Scientist: The target is a phage-related DNA binding protein from Lactobacillales, or possibly one domain of it: MLVNLINEKKNKKITSKQIANLLNTREATISDKLNGKSRFSFDEAITIQKVFFPEYKLEYLFKHDE

The starting design is an antibody Fv, with each chain numbered sequentially: VH: QVQLKQSGPGLVAPSQSLSITCTVSGFSMKYYSVSWVRQPPGKGLEWLGVIDNNGDTDYNSALKSRLTISKDNSKSQVFLKMNSLQSEDTARYYCASTVSGLRYLDYWGQGTSVTVSA VL: DVLMTQSPLSLPVSLGDQASISCRSSQSLVDDDGYDNLEWYLQKPGQSPKLLIYKADVRYSGVPNRFSGSGSGTDFTLKISRVEAEDLGVYYCFQTRQAPLTFGGGTKLEIK

This is the structural model for those sequences.
């Protein structure tokens, strides 16, 4: 589960639908990746960070909480 | 750093067409939408329309018959074309952008002052 | 079309005062996700507008915390807790719920 990304997404009121639109994928796929059922690719993670969270470090946002 | 630079003519004859180019740097246009906003001298802001990352457009209904927004992703350019200009079209024209799927405008060009002479 | 009504049109203040600007929409700005699609912009003299607040109450990156947004549905407020000289200019609300996207008429924040 990507706890930091989920929290910062909530703080900015960015929806999983908006991330899905950015990455040209389904909302369910984004939900699975946020919850740790699958992983974001490096390119997807960079794109999310550059576009929605440029003030945050990639390592902070995509830290897995296992 | 995202930057939007505008170019285009400053003086336009009545009934002629306006063309403004917005050149974008610092991001790939496959992720961003570009909107156009104008501001008549001493007046407020008016949204004109948007082109999204997929090339889909939406226009202010009051101006839709006279507006075309288009883009060239390979040149990182977005174009505003407005036909049949009249004196009330005198304004500063801005391009502004954000991530496609969001509608707020976090990056703005410097604006292009357009005067429609009588 | 969604009509956006701002008040006051002009707001004279002294530096250090609290300022409060009202924006009212003719229709609810709440989207299917339950968020209000209302933004606040500041345009300083001779400059392009700058985004301050989006979704009614979320500060954009780099915006000082003396700016706060509140309200819901059709009634929205921007507050500046202690006005500084760099805060002077014209404030616009902007709705993004429904095309055509529409701005309020503006509120000029100026020195008494």
């Amino acid at each position: 589960m990507l706890v930091n990304l989920i929290n910062e997404k909530k703080n900015k009121k960015i929806t999983s639908k908006q991330i899905a639109n950015l990455l040209n994928t389904r909302e369910a796929t984004i939900s699975d990746k946020l919850n740790g059922k699958s992983r974001f690719s490096f390119d997807e993670a960079i794109t999310i960070q550059k576009v929605f969270f440029p003030e945050y470090k990639l390592e902070y946002l995509f830290k897995h909480d296992e | 750093q995202v930057q939007l630079k505008q170019s285009g003519p400053g003086l336009v004859a009545p009934s002629q067409s306006l063309s403004i180019t917005c050149t974008v740097s610092g991001f790939s246009m496959k992720y961003y939408s570009v909107s156009w906003v104008r501001q008549p001298p001493g007046k407020g802001l008016e949204w004109l329309g948007v082109i999204d990352n997929n090339g889909d457009t939406d226009y202010n209904s009051a101006l839709k018959s006279r507006l075309t927004i288009s883009k060239d992703n390979s040149k990182s350019q977005v174009f505003l074309k407005m036909n049949s200009l009249q004196s009330e079209d005198t304004a500063r024209y801005y391009c502004a952008s954000t991530v496609s799927g969001l509608r707020y405008l976090d990056y703005w060009g410097q604006g292009t002052s357009v005067t429609v002479s009588a | 079309d969604v009509l956006m009504t701002q008040s006051p049109l002009s707001l004279p203040v002294s530096l250090g005062d609290q300022a409060s600007i009202s924006c009212r929409s003719s229709q609810s700005l709440v989207d299917d996700d339950g968020y209000d699609n209302l933004e606040w912009y500041l345009q300083k003299p001779g400059q392009s507008p700058k985004l301050l607040i989006y979704k009614a109450d979320v500060r954009y990156s780099g915006v000082p915390n003396r700016f706060s947004g509140s309200g819901s549905g059709t009634d929205f407020t921007l507050k500046i807790s202690r006005v500084e000289a760099e805060d002077l200019g014209v404030y616009y609300c902007f709705q993004t719920r429904q095309a055509p996207l529409t701005f309020g008429g503006g509120t000029k924040l100026e020195i008494k």

How does it sit?

Colleague: VH Tyr31, Val99 and Leu102 cover a helical patch of target Gln18, Leu22, Thr47, Val51 and Phe52, while the backbone of VH Gly101 hydrogen-bonds to Gln18. VL gathers around target Lys12, Lys13 and Thr15, with VL Asp57 forming a salt bridge to Lys13. All structures and outcomes here are computed predictions, not measurements.

Scientist: What about VH G101K with VL Y35E and Y54L? Gly101 bonds to target Gln18, Tyr35 lies against Lys13 and Thr15, and framework Tyr54 contacts Lys12 and bonds to its backbone.

Colleague: The combination is predicted to impair binding. The model cannot place this variant reliably, and no single change can be blamed.

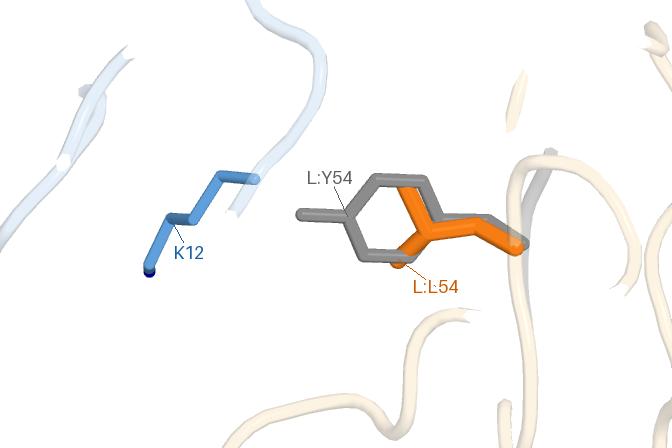
VL Y54L near target Lys12, overlaid on the earlier pose, with the old side chain gray, the new one orange and target residues blue. Dashes in these pictures mark polar contacts in a single prediction; the text goes by what most predictions agree on, which may be fewer bonds.

Scientist: And VL K55D? This CDR-L2 lysine rests against target Lys13, bonds to it through its own backbone, and also bonds to the Lys13 backbone.

Colleague: Predicted binding is weaker, and the pose is uncertain. An acid looks attractive beside a lysine, but aspartate presumably lacks the reach and hydrogen-bond donor that Lys55 offers.

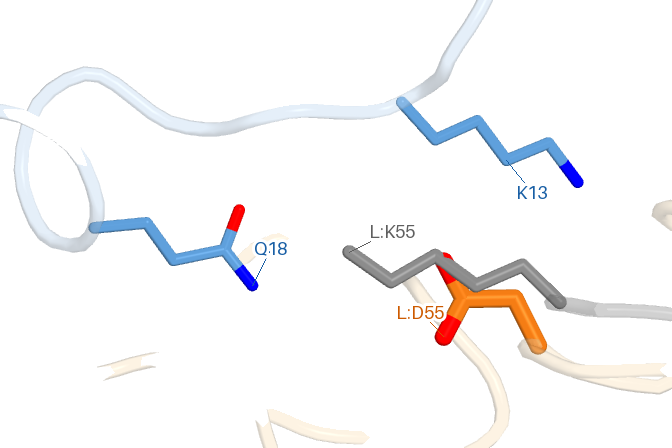
VL K55D with target Lys13 and Gln18.

Scientist: Nearby, VL Val58 nestles against target Lys12 and Lys13. What does V58Q do?

Colleague: It underperforms in silico, with no dependable pose. Lysines have long hydrocarbon stems, which may suit a compact nonpolar neighbor better than a flexible amide.

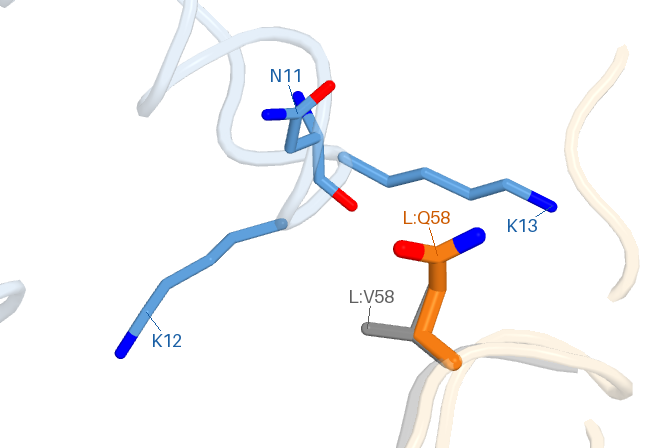
VL V58Q overlaid on the earlier pose, beside target Asn11, Lys12 and Lys13.

Scientist: VL Ser61, also in CDR-L2, only grazes target Glu55. How does S61R fare?

Colleague: It is predicted to be advantageous and becomes the baseline. Arg61 lies against target Pro54 and Glu55. Its length probably lets it reach that loop, and its charge may complement the glutamate, although no salt bridge appears.

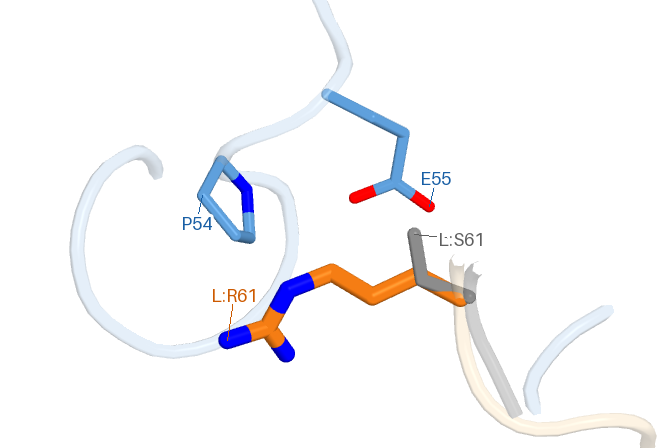
VL S61R with target Pro54 and Glu55.

Scientist: In CDR-H3, VH Leu102 contacts target Gln18 and Phe52. What happens with L102Y?

Colleague: The calculation disfavors it. Tyrosine meets the same two residues, so the contacts don't explain the decline. A rigid ring may simply fit less comfortably than leucine.

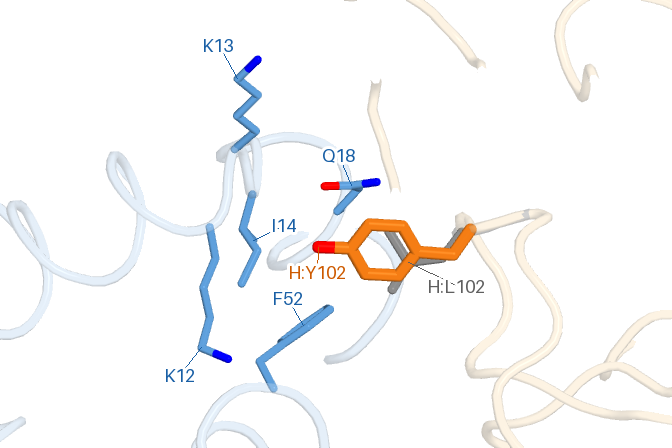
VL-adjacent target Lys12, Lys13 and Ile14, along with Gln18 and Phe52, around VH L102Y.

Scientist: Suppose VL Lys55, with its packing and hydrogen bonds at target Lys13, takes the change K55H.

Colleague: That is predicted to be damaging. Histidine only brushes Lys13 and Gln18, and the hydrogen bonds disappear. As with aspartate, a shorter side chain seems unable to do lysine's job.

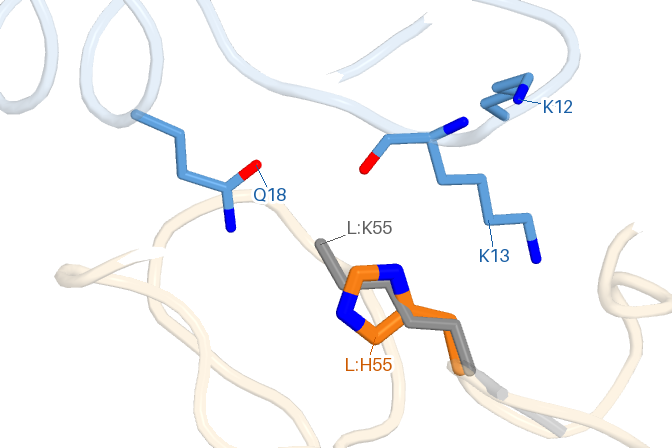
VL K55H with target Lys12, Lys13 and Gln18.

Scientist: VH Phe27, in CDR-H1, has no consistent contact with the target. What about F27M?

Colleague: It is predicted to be tolerated, without displacing the baseline. The flexible methionine reaches target Lys50, but that contact apparently adds little.

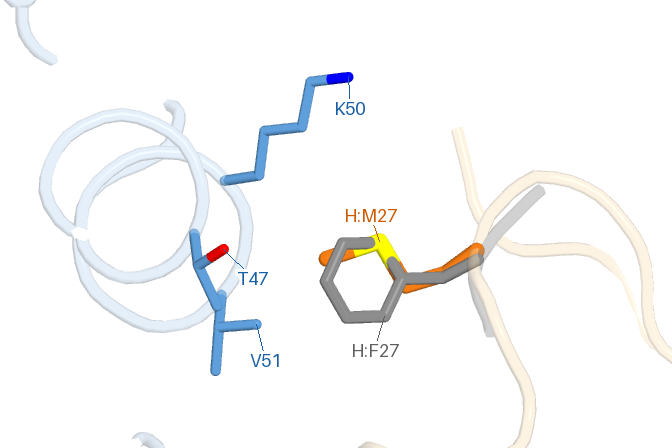
VH F27M with target Thr47, Lys50 and Val51.

Scientist: And F27W, putting a larger ring at that same noncontacting VH position?

Colleague: Predicted binding is essentially unchanged, so Phe27 stays. Tryptophan meets both Thr47 and Lys50 on the target, suggesting that this edge has room for bulk but offers little reward for it.

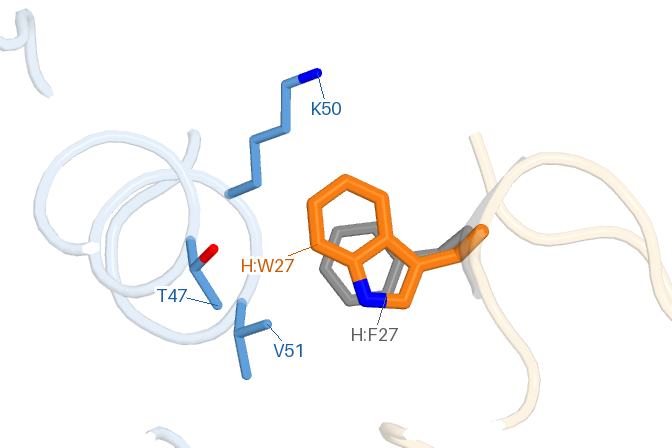
VH F27W with target Thr47, Lys50 and Val51.

Scientist: Consider VH Y31D with VL Y35R and R61L. Tyr31 covers target Leu22 and Thr47, Tyr35 touches Lys13, and Arg61 meets Pro54 and Glu55.

Colleague: Predicted binding is far weaker, and no reliable pose emerges. An acid facing leucine, a positive charge beside lysine and the loss of Arg61 are all plausible costs, but their shares are unknown.

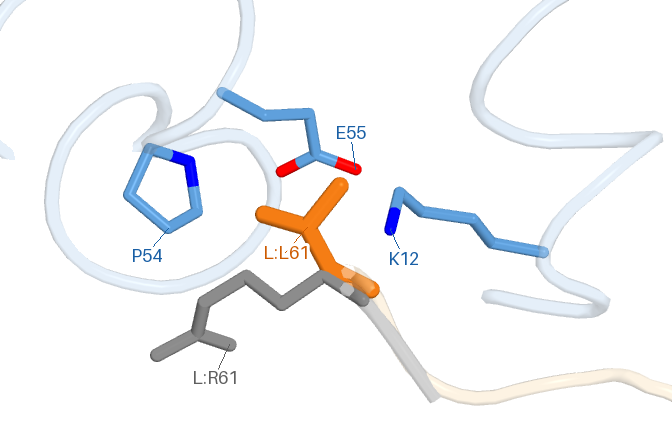
VL R61L overlaid on the earlier pose, with target Lys12, Pro54 and Glu55.

Scientist: What of VH F27L and G101Q with VL Y35F? In the baseline, Phe27 makes no steady contact, Gly101 only skims target Gln18 and Asn21, and Tyr35 leans on Lys13.

Colleague: This variant outperforms in silico and becomes the baseline. Gln101 presses against Gln18 and Asn21, its backbone bonding to Gln18. Phe35 keeps the Lys13 contact, while Leu27 stays off the target. VH Tyr31 gains Val51, though VH Leu102 loses Gln18 and VL Lys55 loses its bond to the Lys13 backbone. An amide plausibly suits those two target amides, but the credit belongs to the set.

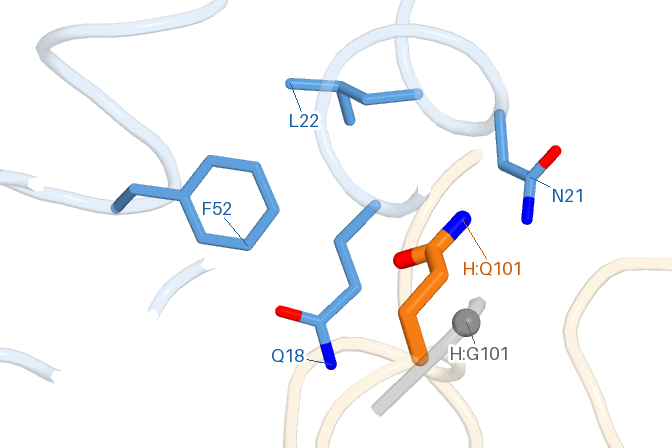
VH G101Q with target Gln18, Asn21, Leu22 and Phe52.

Scientist: VL Tyr54 hydrogen-bonds to the backbone of target Lys12. How does Y54N compare?

Colleague: The calculation is indifferent, and the baseline stands. Asparagine makes only glancing contact with Lys12, so the tyrosine's bond seems dispensable.

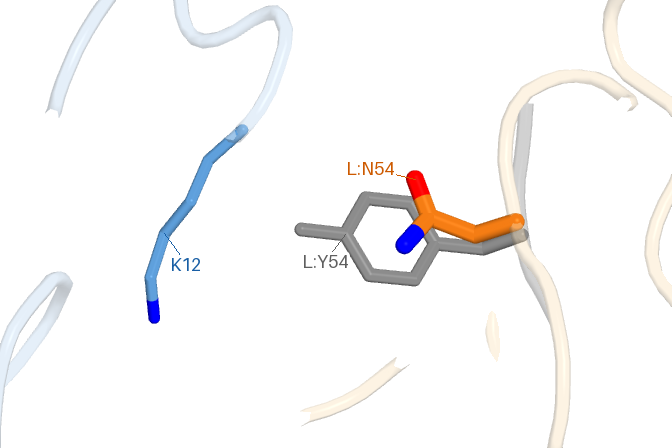
VL Y54N with target Lys12.

Scientist: VH Tyr32 sits at the fringe of target Lys50 and Val51. What does Y32M do?

Colleague: It is predicted to be neutral and is not kept. Methionine has no lasting target contact, while VH Leu27 picks up Lys50 and VH Ser100 picks up Phe52. The ring here appears to contribute little.

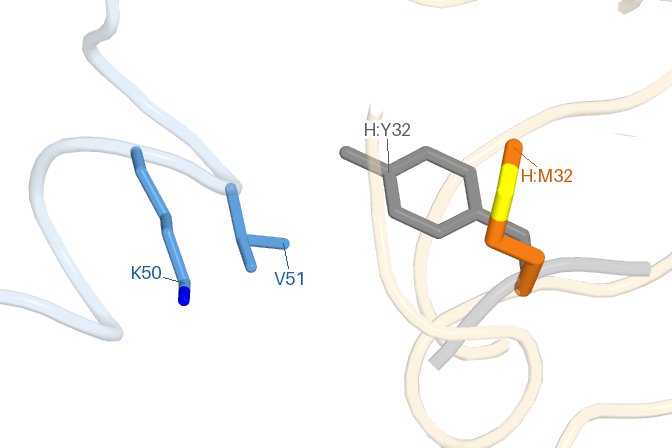
VH Y32M with target Lys50 and Val51.

Scientist: Its neighbor, VH Tyr31, now spans target Leu22, Thr47 and Val51. And Y31F?

Colleague: The two perform about equally in silico, so tyrosine remains. Phenylalanine keeps Leu22 and Thr47 but drops Val51. The ring probably matters more than the hydroxyl on this largely nonpolar surface.

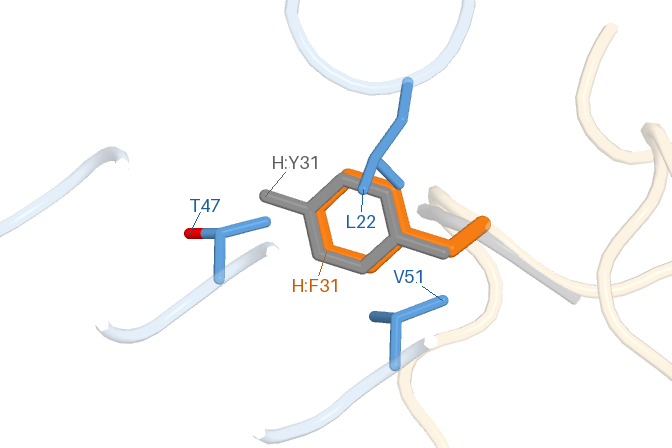
VH Y31F with target Leu22, Thr47 and Val51.

Scientist: Take VH Q101V with VL R61S and A99Y. Gln101 engages target Gln18 and Asn21. Arg61 contacts Pro54 and Glu55, though it lies near the like-charged Lys12. Ala99, in CDR-L3, has no regular partner.

Colleague: Together they are disfavored by the calculation. Val101 keeps the backbone bond and packing at Gln18, but trades Asn21 for Phe52. Ser61 scarcely reaches Glu55, and Tyr99 finds no steady contact. Undoing the earlier arginine gain probably contributes, although valine's effect cannot be separated.

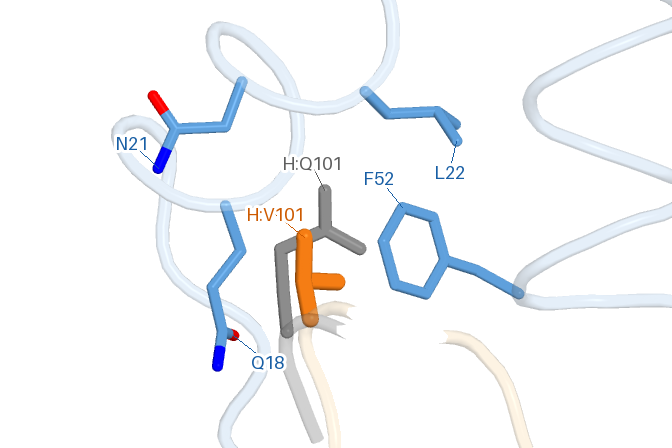
VH Q101V with target Gln18, Asn21, Leu22 and Phe52.

Scientist: VH Thr98, in CDR-H3, makes no sustained target contact. What about T98G?

Colleague: It is predicted to improve binding and becomes the baseline. Glycine doesn't contact the target either, but VH Gln101 gains hydrogen bonds to Asn21 and the Gln18 backbone, while VL Tyr54 loses its bond to Lys12. Glycine's backbone freedom may let the loop present Gln101 more favorably.

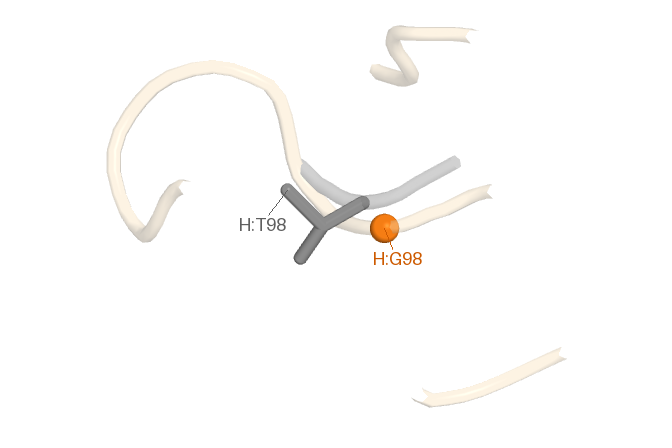
VH T98G, with no target residue close enough to be drawn.

Scientist: How about VL D33L, K55E and D57F? Asp33 touches target Thr15, Lys55 packs and bonds with Lys13, and Asp57 supplies the salt bridge to Lys13.

Colleague: That set is predicted to be severely damaging, and the model finds no trustworthy placement. Phenylalanine cannot form the salt bridge, and other Lys55 replacements also underperform. Disturbing both partners of Lys13 is a likely cause, though Leu33 may contribute.

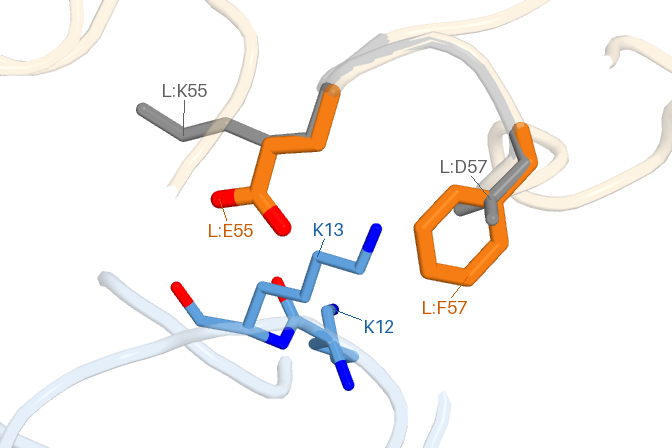
VL K55E and D57F overlaid on the earlier pose, with target Lys12 and Lys13.

Scientist: VL Tyr54 now only brushes target Lys12. What happens with Y54V?

Colleague: Predicted binding holds about level, and the baseline is retained. Valine makes no consistent contact, and VH Gln101 loses the bond from its own backbone to Gln18. Like asparagine, it suggests that position 54 carries little of the interface.

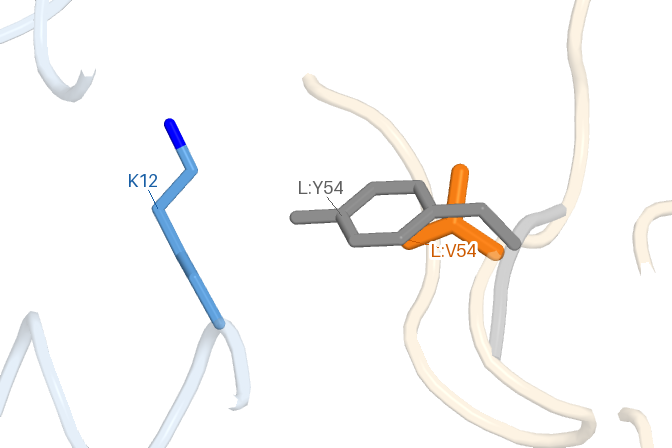
VL Y54V with target Lys12.

Scientist: And VL F35V, Y54F and V58A? Phe35 and Val58 both lie against target Lys13, while Tyr54 skims Lys12.

Colleague: The variant underperforms by a wide margin in silico. Val35 hardly reaches Lys13, Ala58 only grazes Asn11, and VL Asp33 loses Thr15. Phe54 does contact Lys12, and VL Lys55 gains bonds to the backbones of Lys12 and Lys13, but these don't compensate. Since position 54 tolerates other changes, shrinking two side chains around Lys13 is the likelier cause.

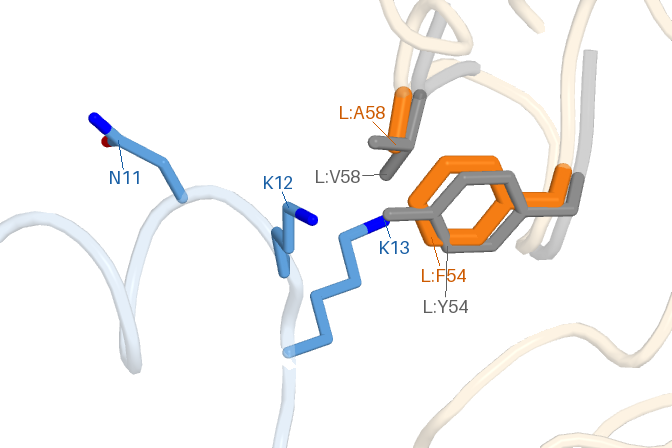
VL V58A and Y54F with target Asn11, Lys12 and Lys13.

Scientist: Which design comes out best overall?

Colleague: The one carrying VH F27L, T98G and G101Q with VL Y35F and S61R. Its predicted binding is far stronger than the starting design's, and its interface is modelled with confidence. Its sequences are: VH: QVQLKQSGPGLVAPSQSLSITCTVSGLSMKYYSVSWVRQPPGKGLEWLGVIDNNGDTDYNSALKSRLTISKDNSKSQVFLKMNSLQSEDTARYYCASGVSQLRYLDYWGQGTSVTVSA VL: DVLMTQSPLSLPVSLGDQASISCRSSQSLVDDDGFDNLEWYLQKPGQSPKLLIYKADVRYRGVPNRFSGSGSGTDFTLKISRVEAEDLGVYYCFQTRQAPLTFGGGTKLEIK

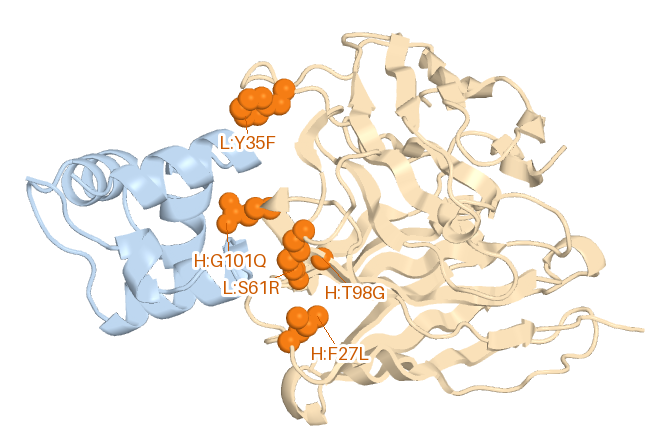
The whole final complex, with the target pale blue, the binder pale orange and side chains that differ from the start as orange spheres.

Scientist: So what does this target want from a binder?

Colleague: The predictions favor surrounding target Lys13 with an acid at VL 57, lysine at VL 55, an aromatic ring at VL 35 and valine at VL 58, with VL Asp33 beside Thr15. Some of those preferences rest only on contacts and combined changes. They also favor the long, positive VL Arg61 against Pro54 and Glu55.

On the helical patch, they favor an aromatic at VH 31 over target Leu22, Thr47 and Val51, with aliphatic VH Val99 and Leu102 against Phe52. VH Gln101 supplies an amide for Gln18 and Asn21, apparently helped by glycine at VH 98.

VH 27, VH 32 and VL 54 look permissive, and extra contacts from VH 27 earn nothing evident. The calculations argue against shortening VL Lys55, making VL 58 polar, putting tyrosine at VH 102, or stripping away the side chains that enclose target Lys13.